Antibody Fv designs against a FimD/PapC C-terminal domain-containing protein

The target was a FimD/PapC C-terminal domain-containing protein from Enterobacter agglomerans, possibly a single domain of it. The site was a patch of strands and neighbouring loops that mixed hydrophobic and charged side chains. Binding was never measured, and all structures and outcomes here were computed predictions.

Target sequence: MPTAGAIIPVKFKIRVGAKAIITLLQPDSTKVPFGSVVRISSDSGNEGIVDNDGKVYMSGLPPEGNLTVIGKTQSLKCPYHLIKNDEAHGLNFFTAKCK

Starting Fv: VH: DVQLQESGPSLVKPSQTLSLTCSVTGDSIIFRGGSWIRKFPGNRLEYMGYVFIFGSIGYNPSLKSRISITRDTSKNQYYLDLNSVTTEDTATYYCANSIQNYWGQGTLVTVSA VL: DIVLTQSPATLSVTPGNSVSLSCRASQSVEIAVHWYQQKSHESPRLLIKAVDILESGIPSRFSGSGSGTDFTLSINSVETEDFGMYFCQQFYTSHRTFGGGTKLEIK

A model of the two together, with the target as the first chain:
């Protein structure tokens, strides 16, 4: 995960980006199942786990991109786009529908 | 880096409560989940249960009557309480994050009279 | 409980050769299987998520396959650092269960 051309201390991973609690919906609009693993597609080491009600906490989110759900039956791709006011100096809340 | 470390007694008498602490450094647990796993003599692993970020708690059905998993986000710690232990509870106890890609070093707990 | 049966219990191999480790579930778990490695005196190390997704930092000689009830961990050209215990885990249910393990040892 360290970037090329920089010396990064081995004990820290620094992620720049937004923090969010995201509700993830499957293509049929049902919630992504409890226990599914979610990663930021552009940063495969940045992962979270889905809790009840399809909710996952992620940090280091780019302003837009995709999440990858490593699901129990299939992998899902969940595009998102953060709205500027979602960065009210802390935690963002949004829903992403996966494909 | 995220680090987890188990602490607690290495020897517990039968019928007592085993209490372990998992201390987390390098990340806040406020929006994270944790789990407890144990390894018996003979290399059998057993998932004991979890506490996830929105208050979800689940226990191994065989332990449900005597296990409690809790957390204190102000201390950045997870806890395991296992009541009424027997010699069959002798194992190395691990805490791990909910994804199980970070594990503590493990602590051996022996239950003996 | 969903029972995972791993075979063989012990697998002896000469470094450089390839091996496959088996994990069989007592009921379908679809693709909800992880694989772990545990070396002596170390904690388990996650290798592969959901059948075939390598964890960051795991060498590409490790791969996984399967679905339903039958799963395989393959190591192409075993290296000396690969010897140890290998466990599968199902995460299909919230009560996750582990297989009994396969010991990979030098022939």
């Amino acid at each position: 995960m360290p970037t090329a051309g920089a010396i990064i201390p081995v004990k820290f991973k620094i992620r720049v980006g937004a923090k969010a609690i995201i509700t993830l919906l499957q293509p049929d609009s049902t919630k992504v199942p409890f226990g599914s693993v979610v990663r930021i597609s552009s940063d495969s080491g940045n992962e979270g786990i889905v809790d009840n009600d399809g909710k996952v906490y992620m940090s280091g989110l780019p302003p837009e991109g995709n999440l990858t759900v490593i699901g129990k039956t299939q992998s899902l791709k969940c595009p998102y786009h953060l709205i500027k006011n979602d960065e009210a100096h802390g935690l963002n809340f949004f829903t992403a529908k996966c494909k | 880096d995220v680090q987890l470390q188990e602490s607690g007694p290495s020897l517990v008498k039968p019928s007592q409560t085993l209490s372990l602490t998992c201390s987390v450094t390098g990340d806040s647990i406020i929006f994270r989940g944790g789990s407890w796993i144990r390894k018996f003599p003979g290399n059998r692993l057993e998932y004991m249960g979890y506490v996830f970020i929105f208050g979800s708690i689940g226990y191994n059905p065989s332990l449900k009557s005597r296990i409690s998993i809790t957390r204190d986000t102000s201390k950045n710690q997870y806890y395991l309480d296992l009541n009424s232990v027997t010699t069959e509870d002798t194992a190395t106890y691990y805490c791990a994050n909910s994804i199980q890609n970070y594990w503590g070093q493990g602590t051996l707990v022996t239950v003996s009279a | 409980d969903i029972v995972l049966t791993q075979s063989p219990a012990t697998l002896s191999v000469t470094p450089g050769n390839s091996v496959s480790l088996s994990c069989r579930a007592s009921q379908s778990v679809e693709i909800a299987v992880h694989w772990y490695q545990q070396k002596s005196h170390e904690s388990p190390r996650l290798l592969i998520k959901a059948v075939d997704i390598l964890e960051s930092g795991i060498p590409s000689r490790f791969s996984g396959s399967g679905s339903g009830t039958d799963f395989t961990l393959s190591i192409n050209s075993v290296e000396t650092e690969d010897f140890g215990m290998y466990f599968c885990q199902q995460f299909y249910t919230s009560h996750r269960t582990f297989g009994g393990g396969t010991k990979l040892e030098i022939k």

Residues were numbered sequentially along each chain, not by an antibody scheme. In the starting model, CDR-H1 lay against target I21, Y57 and L91, CDR-H2 centred on target F34, I49 and D51, and CDR-H3 covered target E47 to I49. The light chain met the target loop around K72, and light-chain K49 formed a salt bridge with target E47.

The first mutant changed light-chain I to R at position 31, in CDR-L1. The isoleucine had touched target K72, T73 and Q74, with a backbone-to-backbone hydrogen bond to K72. As a result of the edit, predicted affinity increased, and R31 was carried forward. The arginine kept the hydrogen bond but packed only against T73, so the contacts did not explain the gain. A charged side chain may simply have suited this polar loop better.

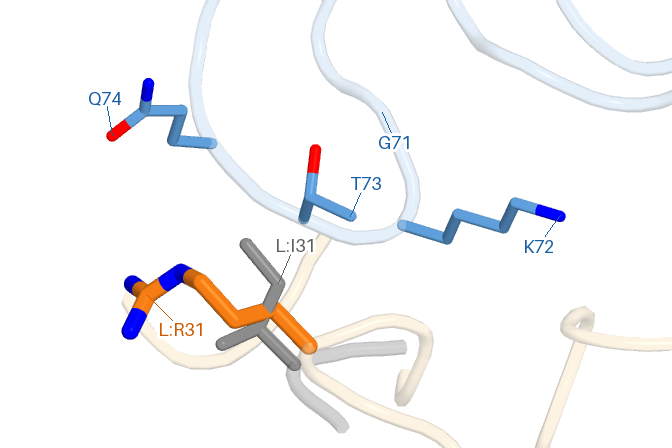
Light-chain I to R at position 31 beside target G71 to Q74, with the old side chain gray, the new one orange and target residues blue. Only one of the repeated predictions is pictured each time, with dashes for its possible hydrogen bonds; the text goes by what most predictions agree on, which may be fewer bonds.

The next edit was heavy-chain F to Y at position 54, in CDR-H2. The phenylalanine had rested on target I21, D51 and K55, and its backbone had hydrogen-bonded to D51. Where this edit was made, modelled affinity dropped sharply, so F54 stayed. The complex could not be modelled with confidence. Tyrosine adds only a hydroxyl, which may have lacked room or a hydrogen-bonding partner.

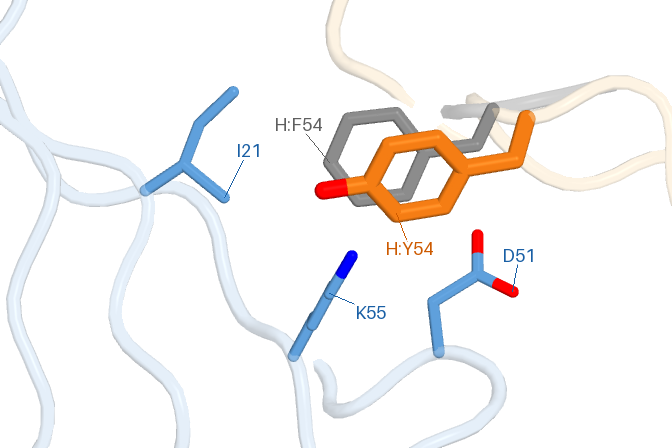
Heavy-chain F to Y at position 54, overlaid on the earlier design's pose with target I21, D51 and K55.

Another mutant paired heavy-chain F to Y at position 54 with light-chain S to A at position 94, where the CDR-L3 serine had touched target F34. Binding-wise, it was predicted to be severely impaired and was dropped. Again there was no reliable pose. The tyrosine alone had already caused a large loss, so little could be learned about the alanine.

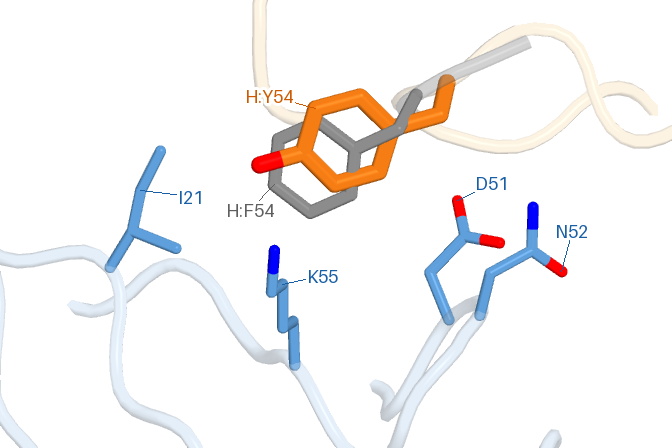
Heavy-chain F to Y at position 54 with target I21, D51, N52 and K55.

Light-chain S to K at position 94 then replaced the same serine beside target F34. This mutant was expected to bind far more strongly and became the best design so far. The lysine kept the F34 contact and added a hydrogen bond to target N52, while heavy-chain I99 gained contact with target I49. Lysine's long hydrocarbon stem probably let it lie against the ring while its amine reached a polar partner.

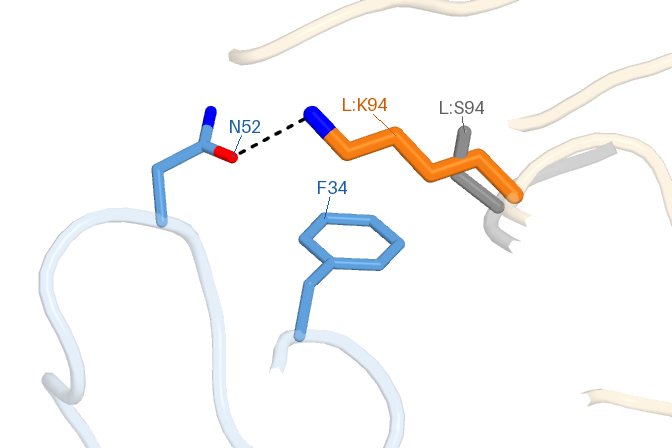
Light-chain S to K at position 94 with target F34 and N52.

Two heavy-chain edits came together next, R to F at position 32 in CDR-H1 and Y to F at position 50 in CDR-H2. The arginine had leaned on target Y57 and the tyrosine on target F34. With these edits, computed affinity fell steeply, and neither was kept. The pose was too uncertain to read. Losing the charge or the hydroxyl could have mattered, but their effects could not be separated.

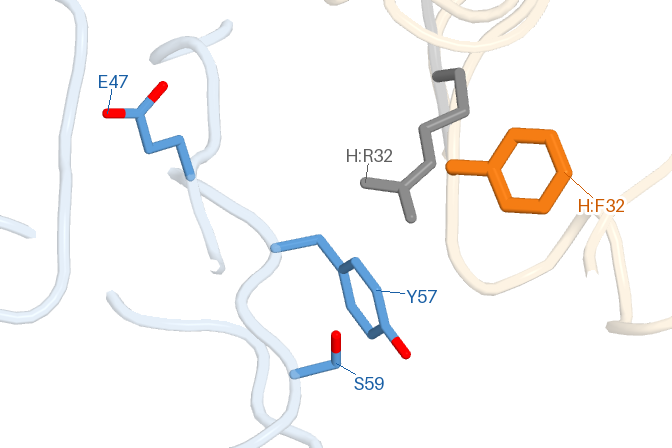
Heavy-chain R to F at position 32 with target E47, Y57 and S59.

Heavy-chain F to M at position 52 replaced a CDR-H2 ring that had contacted target F34, I49 and D51. The edit was a predicted gain for binding and was carried forward. Methionine held the same contacts, and light-chain F91 gained one with target G35. A flexible, unbranched hydrophobic chain may have fitted this surface more comfortably than a rigid ring.

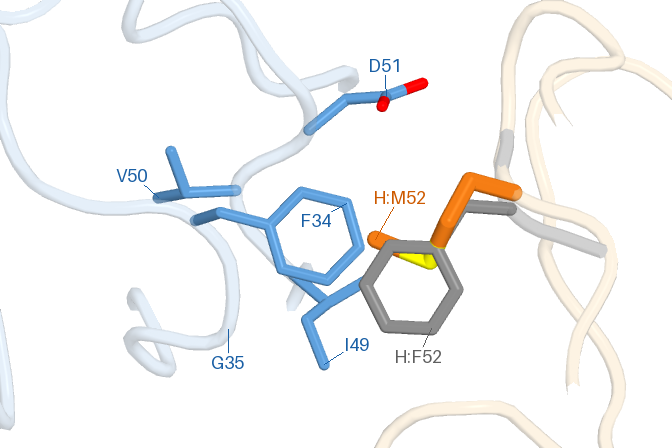
Heavy-chain F to M at position 52 among target F34, G35, I49, V50 and D51.

Light-chain A to G at position 32 trimmed a CDR-L1 residue that had packed against target K72. Predicted affinity held about level as a result, and A32 stayed. The glycine made a backbone-to-backbone hydrogen bond with K72 in place of the packing, which may have been a roughly even trade.

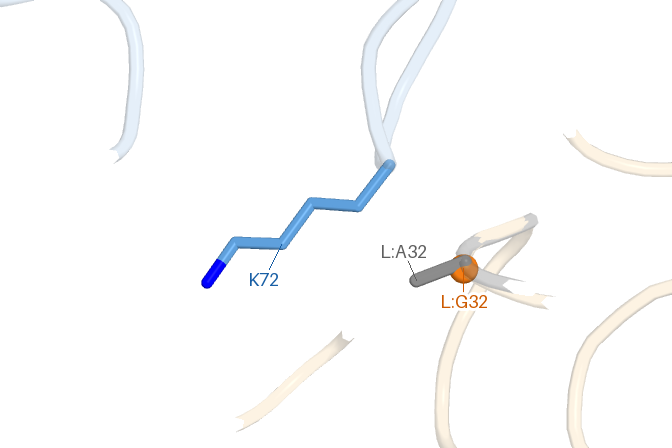
Light-chain A to G at position 32 beside target K72.

The next mutant combined heavy-chain Y to F at position 50 with light-chain F to A at position 91, in CDR-L3. The old residues had touched target F34 and G35, respectively. Where both edits were made, modelled affinity fell a long way, and they were discarded. No trustworthy pose emerged. Removing the light-chain ring might have left a gap, but the heavy-chain edit had appeared in an earlier losing pair and was also suspect.

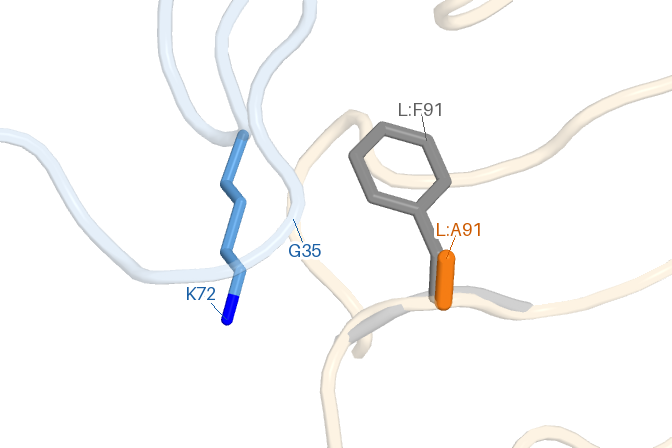
Light-chain F to A at position 91, overlaid on the earlier design's pose with target G35 and K72.

Heavy-chain M to L at position 52 altered the residue spanning target F34, I49 and D51. In predicted binding, this mutant was greatly impaired, and M52 stayed. Leucine touched F34 and D51 but missed I49, and light-chain F91 lost target G35. New packing from heavy-chain I53 to target Y57 and a hydrogen bond from heavy-chain S56 to target N52 did not compensate. The branched side chain apparently lacked methionine's reach.

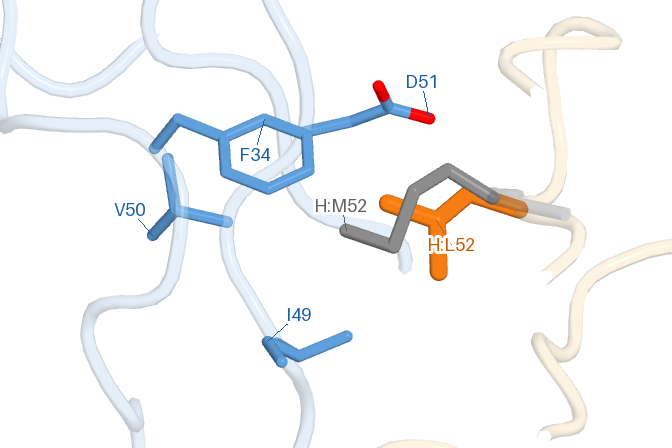
Heavy-chain M to L at position 52 with target F34, I49, V50 and D51.

Heavy-chain M to V at position 52 was tried against the same target residues. The mutant was expected to bind much less strongly and was set aside. Its placement on the target was uncertain, but valine is shorter still and branches close to the backbone, so it plausibly could not span the patch either.

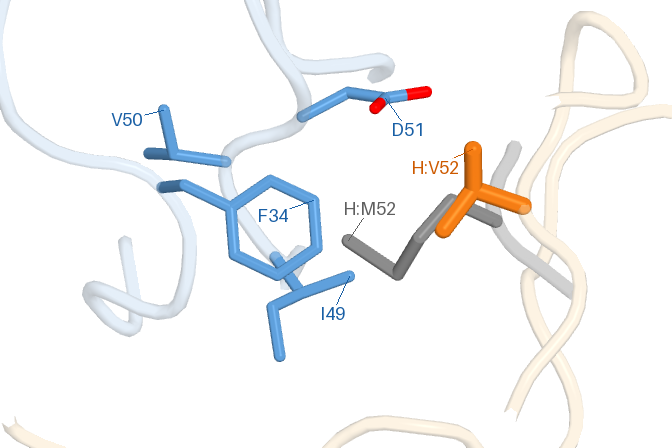
Heavy-chain M to V at position 52, overlaid on the earlier design's pose with target F34, I49, V50 and D51.

Heavy-chain I to Q at position 99 came with light-chain A to W at position 32. The CDR-H3 isoleucine had covered target V37, E47, G48 and I49, and the alanine had touched target K72. With this pair, predicted affinity fell heavily, and both edits were dropped. There was no dependable structure to inspect. A polar amide on a partly hydrophobic surface, a bulky ring against the loop, or both could have been responsible.

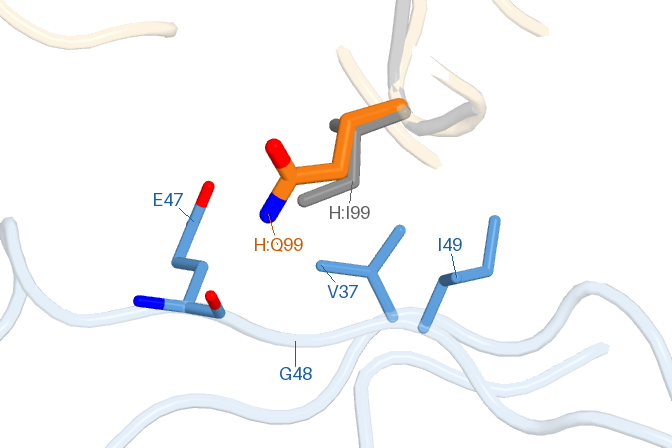
Heavy-chain I to Q at position 99, overlaid on the earlier design's pose with target V37, E47, G48 and I49.

Heavy-chain M to R at position 52 put a positive charge where methionine had met target F34, I49 and D51. It was a large loss for computed binding and was not kept. Arginine touched F34 and D51 but, like leucine, missed I49. Heavy-chain F54 lost its backbone hydrogen bond to target D51, heavy-chain I99 lost target I49, and light-chain K49 lost target V37. Length without hydrophobic character seemed insufficient, even beside an aspartate.

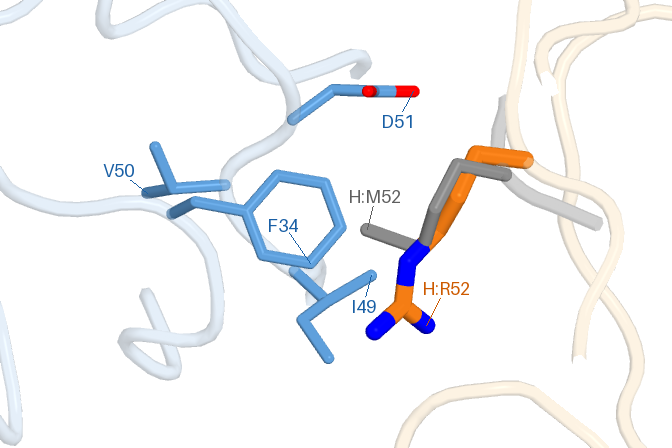
Heavy-chain M to R at position 52 with target F34, I49, V50 and D51.

The following mutant carried heavy-chain Y to H at position 50 and S to T at position 98. The tyrosine had contacted target F34, and the CDR-H3 serine target I49. As a result of these edits, modelled affinity decreased greatly, and they were rejected. Histidine still met F34, but threonine only grazed I49. Heavy-chain I53 also lost target V56, and light-chain K49 lost target I70. The fit seemed to have loosened, though neither edit could be singled out.

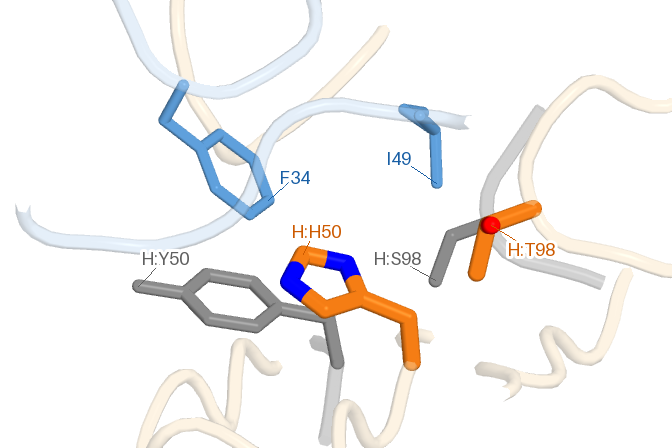
Heavy-chain Y to H at position 50 and S to T at position 98 with target F34 and I49.

Light-chain R to M at position 31 was paired with A to V at position 32. The arginine had touched target T73 and shared a backbone hydrogen bond with target K72, against which the alanine had packed. Where these edits were made, predicted affinity dropped steeply, and neither was retained. The hydrogen bond moved to target G71, methionine lay along G71 to T73, and valine met G71. Light-chain E30 gained a salt bridge to target K72, and light-chain K49 and A50 gained packing with target E47 and I70, respectively. However, heavy-chain I53 lost its packing with target D51 and V56, and heavy-chain S98 lost target I49. The light chain may have resettled at the heavy chain's expense.

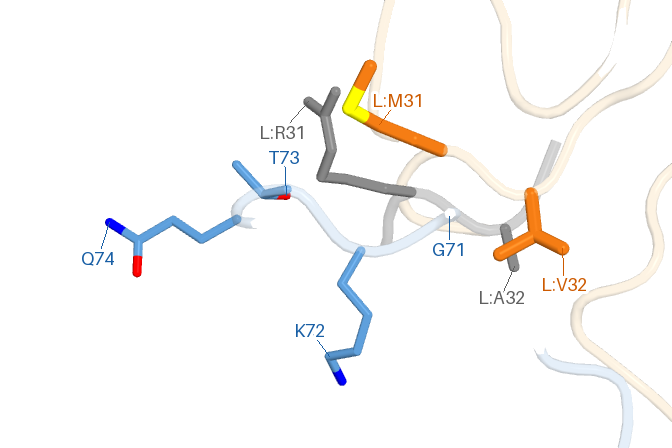
Light-chain R to M at position 31 and A to V at position 32 with target G71 to Q74.

Heavy-chain S to A at position 98 was combined with light-chain I to H at position 53, in CDR-L2. The old residues had touched target I49 and I70, respectively. Binding-wise, the mutant was predicted to be improved, and both edits were kept. Each new residue held its predecessor's contact, and light-chain E30 and R31 gained packing against target K72. Alanine may have suited hydrophobic I49 better than serine did, but the credit belonged to the pair.

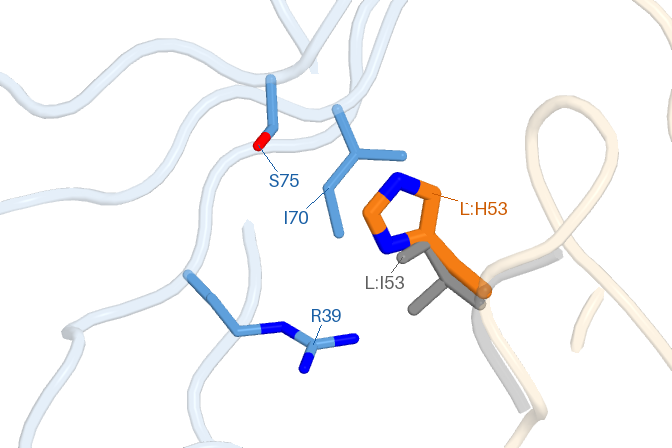
Light-chain I to H at position 53 with target R39, I70 and S75.

Heavy-chain F to Y at position 31 added a hydroxyl to the CDR-H1 ring lying on target I21, Y57 and L91. The mutant was expected to bind about as strongly as the best design so far, and F31 stayed. Tyrosine made the same contacts, suggesting that the ring did the work and the hydroxyl had room.

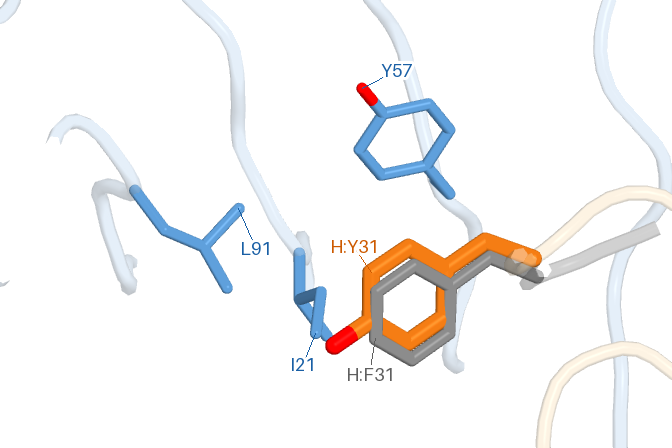
Heavy-chain F to Y at position 31 with target I21, Y57 and L91.

The best design overall carried heavy-chain M52 and A98 with light-chain R31, H53 and K94. It was predicted to bind far better than the starting Fv, and its interface was modelled with confidence.

Final Fv: VH: DVQLQESGPSLVKPSQTLSLTCSVTGDSIIFRGGSWIRKFPGNRLEYMGYVMIFGSIGYNPSLKSRISITRDTSKNQYYLDLNSVTTEDTATYYCANAIQNYWGQGTLVTVSA VL: DIVLTQSPATLSVTPGNSVSLSCRASQSVERAVHWYQQKSHESPRLLIKAVDHLESGIPSRFSGSGSGTDFTLSINSVETEDFGMYFCQQFYTKHRTFGGGTKLEIK

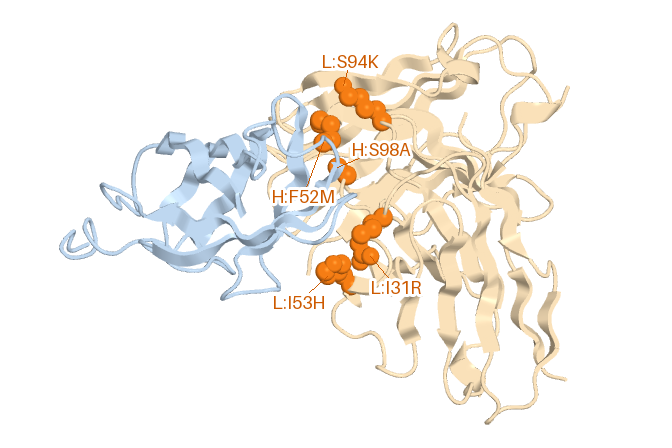
The whole final complex, with the target pale blue, the binder pale orange and side chains that differ from the start as orange spheres.

On the heavy chain, the predictions favored hydrophobic cover of target I21, F34 and I49, together with hydrogen bonds from CDR-H2 to target D51. Heavy-chain position 52 needed a nonpolar side chain that reached target I49, with methionine ahead of phenylalanine. Heavy-chain position 54 favored phenylalanine, whereas position 31 accepted phenylalanine or tyrosine. Heavy-chain R32, Y50 and I99 and light-chain F91 also carried the interface and looked worth keeping, although they were changed only in pairs.

On the light chain, the predictions favored lysine at position 94 to bridge target F34 and N52, arginine at 31 and a small residue at 32 beside target K72, and histidine at 53 in company with heavy-chain A98. The clearest choices to avoid were tyrosine at heavy-chain position 54, leucine, valine or arginine at heavy-chain position 52, and new light-chain contacts that cost the heavy chain its packing on target I49 and D51.